Target, a hypersensitive response-inducing protein from Pleosporales (possibly one domain of it): MFAKSTILNLVAATAFAAPTPDNALTKDATPYVFSVSRFSSVCTAATCYYGFNVSATEGPSGEPSFTATGCGGSSVDPFKPCSTIGIDVPGNVETKEENLGRDVGANVFVKLSWRKDNIAYTLTGNQTVQHTGIDKEPFDFVITPKTITAVPDKA

Starting design, a 78-residue minibinder: DNREIIAKMSIEELQALEPYLPEEDRELFRKALRMRKKIIEEDPNYEDNPEFIRIQKVIIIILVDVLDALQRQQRRAA

Folding the sequences together gives this model.
Amino acid sequence: MFAKSTILNLVAATAFAAPTPDNALTKDATPYVFSVSRFSSVCTAATCYYGFNVSATEGPSGEPSFTATGCGGSSVDPFKPCSTIGIDVPGNVETKEENLGRDVGANVFVKLSWRKDNIAYTLTGNQTVQHTGIDKEPFDFVITPKTITAVPDKA
Amino acid sequence: DNREIIAKMSIEELQALEPYLPEEDRELFRKALRMRKKIIEEDPNYEDNPEFIRIQKVIIIILVDVLDALQRQQRRAA
Repeated sequence: MFAKSTILNLVAATAFAAPTPDNALTKDATPYVFSVSRFSSVCTAATCYYGFNVSATEGPSGEPSFTATGCGGSSVDPFKPCSTIGIDVPGNVETKEENLGRDVGANVFVKLSWRKDNIAYTLTGNQTVQHTGIDKEPFDFVITPKTITAVPDKA
Repeated sequence: DNREIIAKMSIEELQALEPYLPEEDRELFRKALRMRKKIIEEDPNYEDNPEFIRIQKVIIIILVDVLDALQRQQRRAA
């Protein structure tokens, strides 16, 4: 007693390159935030003068790390670049303060722009904090970015 | 540049500008000048002191509109 049925199919196979790098390594993702340090803001009758530094570590979606120092200006100014910006991609860090009232607070904005792989990104966040006036020590806080844009660069 | 002018002014010269300020800013200005004076007296390297730099910038922004207005008046009189 035996059953002998073997069909050998030979198929000419070509090797294919599969997409291979596992870039989906998701560990305990830390949210990308702007870490503001040494914030101060002093208001006159006409305007508030503000200053701070801001930094970020590389984010889970590829948001770049950066350091920016000498961020500041008048509360009536538009977005202005920080004095010194350290970032490993083409990019800029711009800041603005919206005065909500001398005794109410400051709405502090940070806008990060960068370019990667022919895409121009912006990432903007804001946080309301108190004015320091001349008497309070500069302080630290965190801004969670809320608005992102991504626009293809065209040649 | 008004920043350079203000940086070289004595405390007596700065105090003489107070009557030209909005009334709301005079208390802040007086306090900033007191704090500036104390830092200069206590720190031989006050120009590099972060607190001095901050206070000096406050003084500059208080005075910028006043100095601009006085300079405009001088140009018209000439």

The site on the target combines strand residues S40, V42, C43, C48, Y49 and S74 with loop residues R38, T44, A45, T47, I134, D135 and P138. The binder faces it mainly with helices 3 and 4. All structures and binding changes here come from prediction, and none is measured. Substitutions are always in the binder, and each mutant is built on and compared with the parent, the best design so far.

## Mutant 1: E24M, D25G, M35A, R54W

In helix 3, E24 rests on target A45 and M35 on target I134. D25 touches target T44 and A45, hydrogen-bonds to the A45 backbone and forms a salt bridge with target R102. In helix 4, R54 hydrogen-bonds to the backbone of target I134.

The mutant is a poorer predicted binder and is set aside. The model cannot place it reliably, so its contacts are unknown. Losing the polar links of D25 and R54 is a plausible cause, though the substitutions cannot be judged separately.

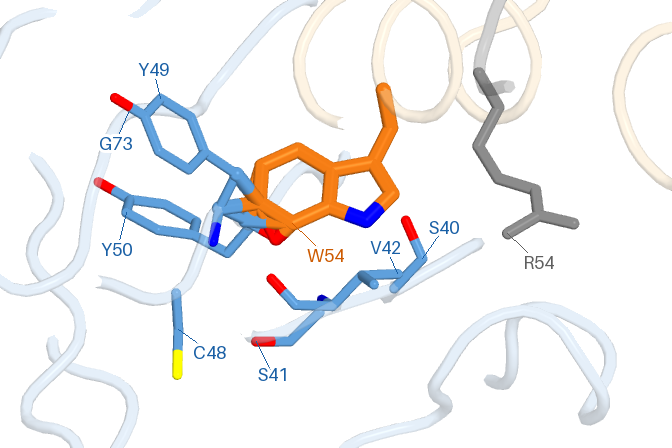
R54W near target V42, C48 and Y49, with the old side chain gray, the new one orange and target residues blue. In every panel, a dashed line is a polar contact in that particular model; a bond that most other predictions lack is treated as absent in the text.

## Mutant 2: I55F, I61Y, I62Q

All three isoleucines belong to helix 4. I61 lies against target T47 and Y49, while I55 and I62 only graze target I134 and T44, respectively.

Computed binding goes down, and the starting design remains the parent. No dependable bound structure emerges. The aromatic rings may crowd the helix face, or glutamine may be too polar for its surroundings.

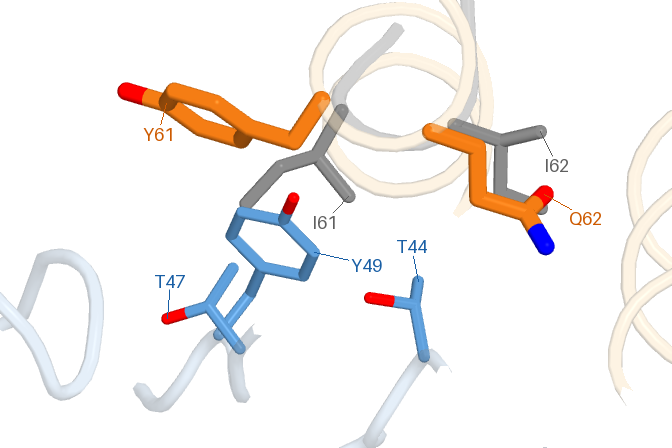
I61Y and I62Q with target T44, T47 and Y49.

## Mutant 3: D25N

This substitution turns the carboxylate of D25 into an amide. The aspartate sits against the target's T44–A45 loop, bonding to the A45 backbone and pairing with target R102.

The change is predicted to be deleterious and is dropped. The binder's position becomes uncertain. Asparagine keeps the size of aspartate but not its charge, which suggests that the salt bridge, or the carboxylate's strength as a hydrogen-bond acceptor, matters in the starting design.

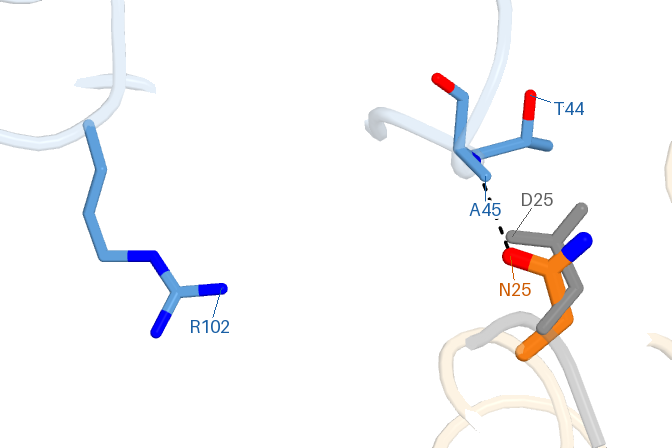
D25N with target T44, A45 and R102.

## Mutant 4: A32L, M35K, P50E

In helix 3, A32 hardly reaches target I134, while M35 leans on it. P50, in helix 4, has no consistent contact with the target.

This mutant ranks higher and becomes the parent. L32 now packs against target I134. K35 keeps methionine's contact with I134 and adds a salt bridge to target D135, and E50 pairs with target R38. Elsewhere, binder V58 gains contact with target Y49, K31 loses its packing against target D135, and R54 loses its backbone hydrogen bond.

Lysine seems well suited here, since its hydrocarbon stem can cover isoleucine while its charged tip meets the adjacent aspartate. Still, any of the three substitutions could account for the gain.

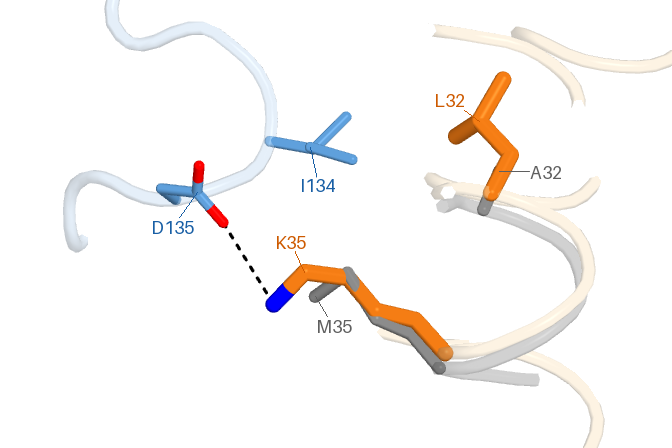
M35K and A32L with target I134 and D135.

## Mutant 5: K57G

K57, in helix 4, lies against the ring of target Y49. Glycine removes the side chain entirely.

Computed binding goes up, and K57G is carried forward. G57 makes only glancing contact with Y49. The contacts do not explain the gain, especially as glycine usually destabilizes a helix.

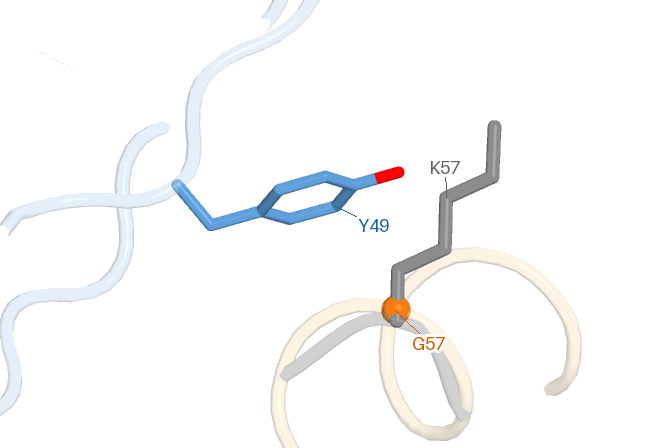
K57G beside target Y49.

## Mutant 6: L32I, K35E, E50L, I61L

L32 and K35 both cover target I134, with K35 also pairing with target D135. E50 pairs with target R38, and I61 rests on target Y49.

The mutant is a much poorer predicted binder, so the parent stays. Its placement is too uncertain to read contacts from. K35E puts a negative charge near D135 and E50L removes the partner of R38, so lost charge pairing is a likely cause. The milder swaps at 32 and 61 cannot be assessed from this combination.

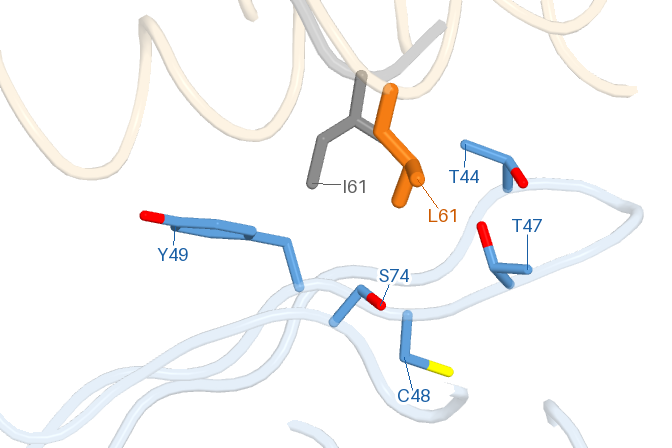
I61L with target T44, T47, C48, Y49 and S74.

## Mutant 7: I53Q

I53 sits in helix 4 and makes no lasting contact with the target.

The substitution is predicted to be neutral and is not kept. Q53 also stays clear of the target, which probably explains why a polar side chain can replace a hydrophobic one here.

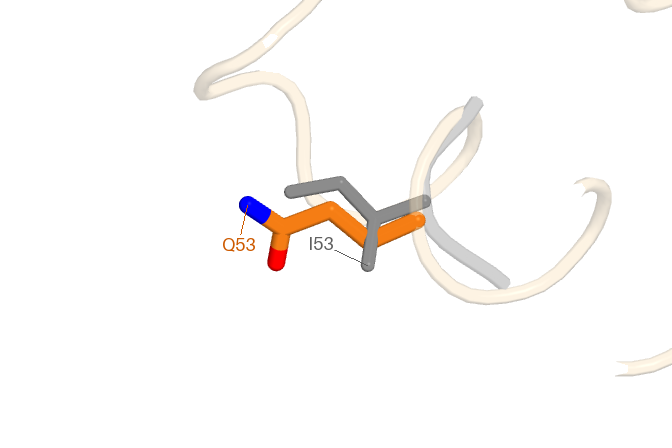
I53Q, with no target residue close enough to draw.

## Mutant 8: E24A, V58L, I61A, I62R

E24 touches target A45. Along helix 4, V58 lies against target V42 and Y49, I61 against Y49, and I62 against target T44.

Computed binding falls sharply, and the mutant is discarded. The model finds no convincing docking. One side chain on the hydrophobic face of helix 4 grows, another shrinks and another becomes charged, which together probably spoil its fit.

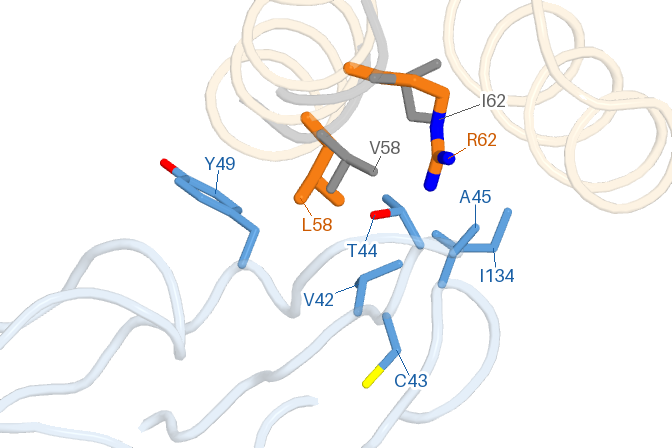
V58L and I62R overlaid on the parent's pose, with target V42, T44, A45 and Y49.

## Mutant 9: L28Y

L28, in helix 3, nestles among target V42, T44 and I134, linking a strand to the loops on either side of the site.

Tyrosine is expected to hurt badly, and leucine stays. No reliable complex is predicted. As this is the only change, the loss belongs to position 28, where a long, rigid ring with a hydroxyl probably cannot fit the space that leucine fills.

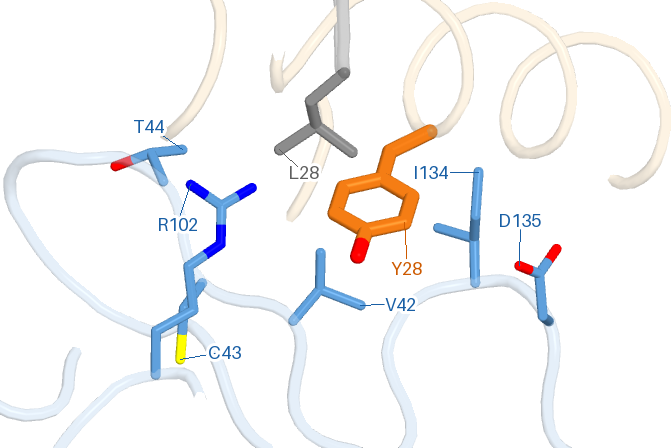
L28Y with target V42, T44, I134 and nearby residues.

## Mutant 10: P22V, I39V, I61L, Q73E

P22, in a loop, just brushes target A45, and I61 rests on target Y49. Neither I39 in helix 3 nor Q73 in helix 4 has a steady partner on the target.

The result is a better predicted binder, and all four substitutions enter the parent. L61 keeps the contact with Y49 and also reaches target S74. V22 still only brushes A45, and V39 and E73 remain off the interface.

Leucine branches farther from the backbone than isoleucine, which may give it the extra reach, but the gain cannot be assigned to it alone. Its presence here does suggest that I61L was not the main trouble in mutant 6.

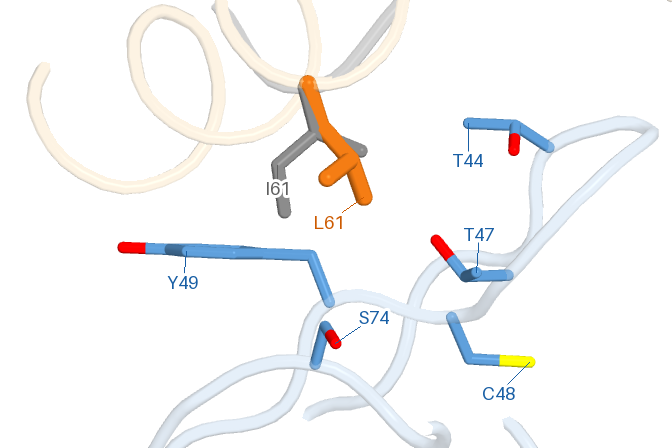
I61L with target T44, T47, C48, Y49 and S74.

## Mutant 11: R26V, I53Q

R26, in helix 3, has no regular contact with the target. In this parent, I53 skims target Y49.

The pair is expected to help, and the mutant takes over as parent. V26 stays off the target, Q53 still only skims Y49, and binder D25 loses its packing against target T44. These contacts offer no explanation. I53Q alone was neutral in an earlier parent, which points toward R26V, although the background has since changed.

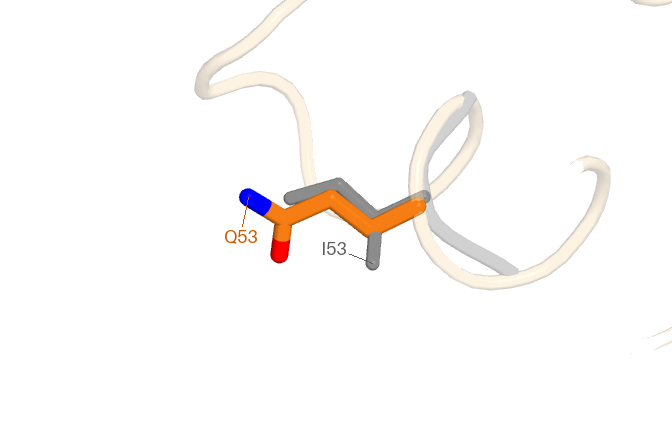
I53Q, with no target residue near enough to be shown.

## Mutant 12: L32K, E50Q, L61S, I62H

L32 covers target I134, and E50 pairs with target R38. L61 lies against target Y49 and S74, and I62 against target T44.

This mutant ranks far lower and is not kept. Its binding mode is unresolved. Hydrophobic side chains on both helices become polar or charged while E50 loses its charge, so several contacts probably weaken at once.

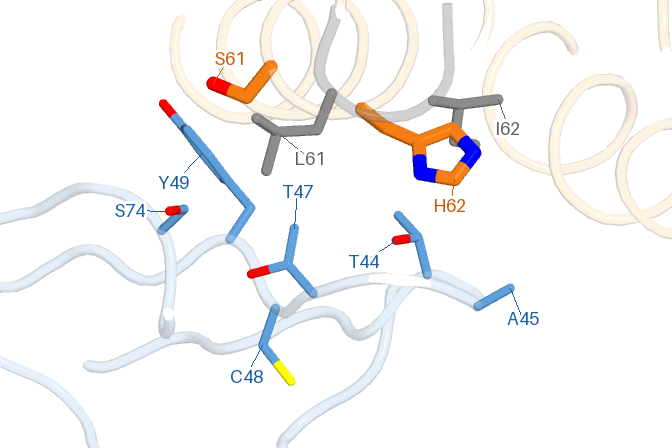
L61S and I62H overlaid on the parent's pose, with target T44, T47, Y49 and S74.

## Mutant 13: L32N

Here only L32 changes, exchanging the leucine that covers target I134 for a polar side chain of similar shape.

The substitution is predicted to be strongly deleterious, and the parent is unchanged. N32 scarcely contacts I134. An amide is a poor partner for isoleucine's hydrocarbon surface, so the loss of hydrophobic packing is the likely reason. This also supports a role for A32L in the gain of mutant 4.

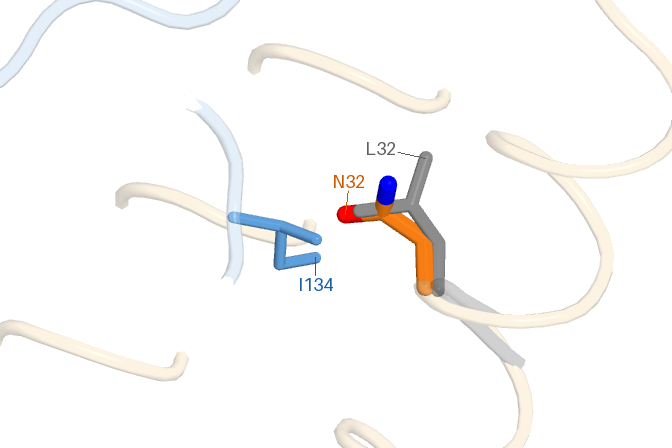
L32N beside target I134.

## Mutant 14: D68E

D68 lies farther along helix 4, without a stable contact on the target.

Computed binding is essentially unchanged, and aspartate is retained. E68 finds no partner either, as might be expected when the same charge moves slightly outward at a position off the interface.

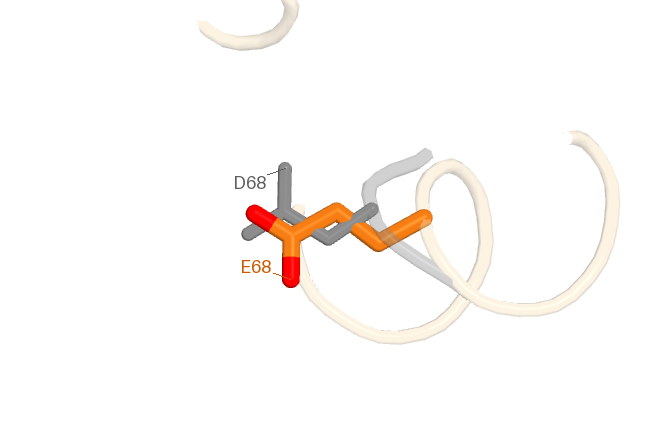
D68E, with no target residue within drawing range.

## Mutant 15: K31L, K35S, R54Y, L61R

K31 and K35 each lie across target I134 and form a salt bridge with target D135, which K31 again packs against in this parent. R54 touches target P138, and L61 touches target Y49 and S74.

The mutant is a far poorer predicted binder and is set aside. The model cannot settle on a bound position. Removing both lysines takes away the charge partners of D135, and arginine brings bulk and charge to a packing position. Either could contribute, as could R54Y.

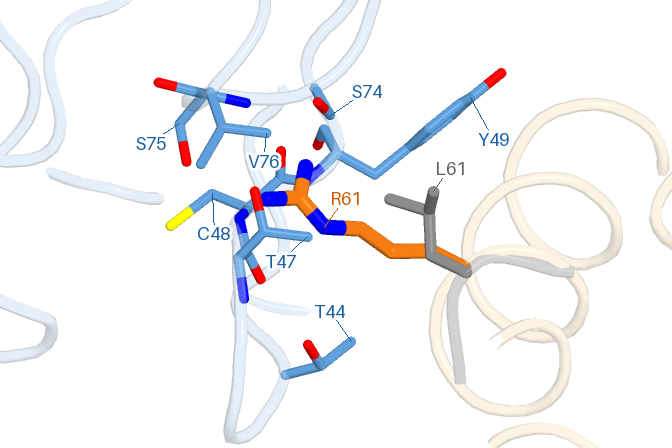
L61R overlaid on the parent's pose, with target T47, Y49, S74 and their neighbors.

## Mutant 16: E4G

E4 belongs to helix 1 and does not engage the target.

The mutant ranks about level with the parent, which is kept. G4 makes no steady contact either, consistent with this position lying outside the binding face.

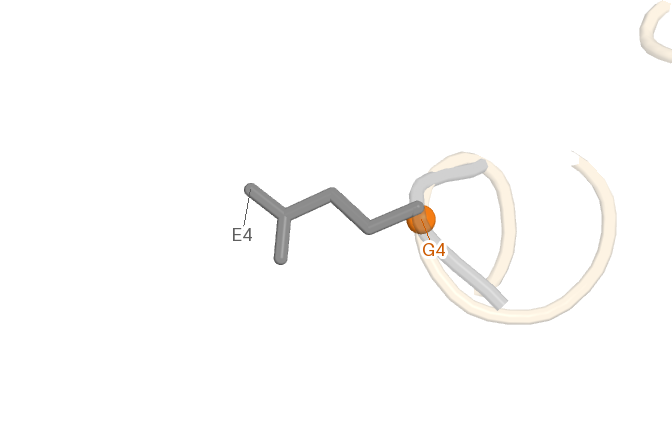
E4G, with no target residue close enough to appear.

## The best design and what the target favors

The best design is mutant 11: DNREIIAKMSIEELQALEPYLVEEDVELFRKLLRKRKKVIEEDPNYEDNEEFQRIQGVIILILVDVLDALQREQRRAA

It carries P22V, R26V, A32L, M35K, I39V, P50E, I53Q, K57G, I61L and Q73E. It ranks far above the starting design in predicted binding, and its interface is modelled with confidence.

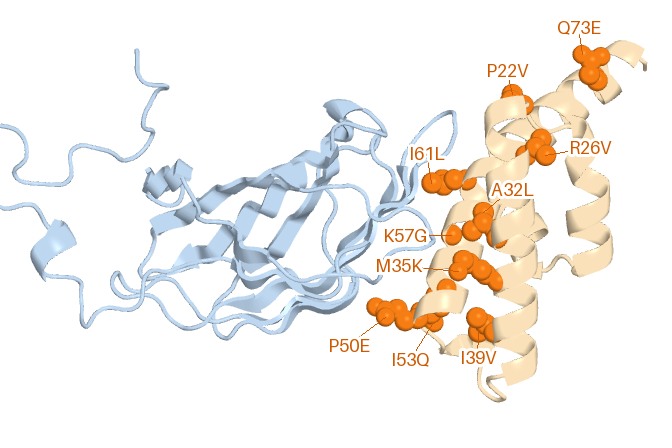
The final complex, with the target pale blue, the binder pale orange and side chains that differ from the start as orange spheres.

The predictions favor an aliphatic core with charged partners around it. The clearest evidence is for binder L28, against target V42, T44 and I134, and binder L32, against I134. On helix 4, V58 and L61 cover target Y49, also reaching V42 and S74 respectively, while I62 meets target T44. Medium-sized hydrophobic side chains appear to suit these three positions, though they were only changed in combinations.

Around this core, the favored design has lysines at 31 and 35 for target D135, glutamate at 50 for target R38, and R54 against target P138. Aspartate at 25 hydrogen-bonds to the backbone of target A45 and was preferred to asparagine, although its initial salt bridge with target R102 is not among the final contacts. Glycine is favored over lysine at 57, for unclear reasons.

The predictions argue most directly against tyrosine at 28 and asparagine at 32. More tentatively, they disfavor removing or reversing the charges facing target D135 and R38, and placing tiny, aromatic or polar side chains on the hydrophobic face of helix 4.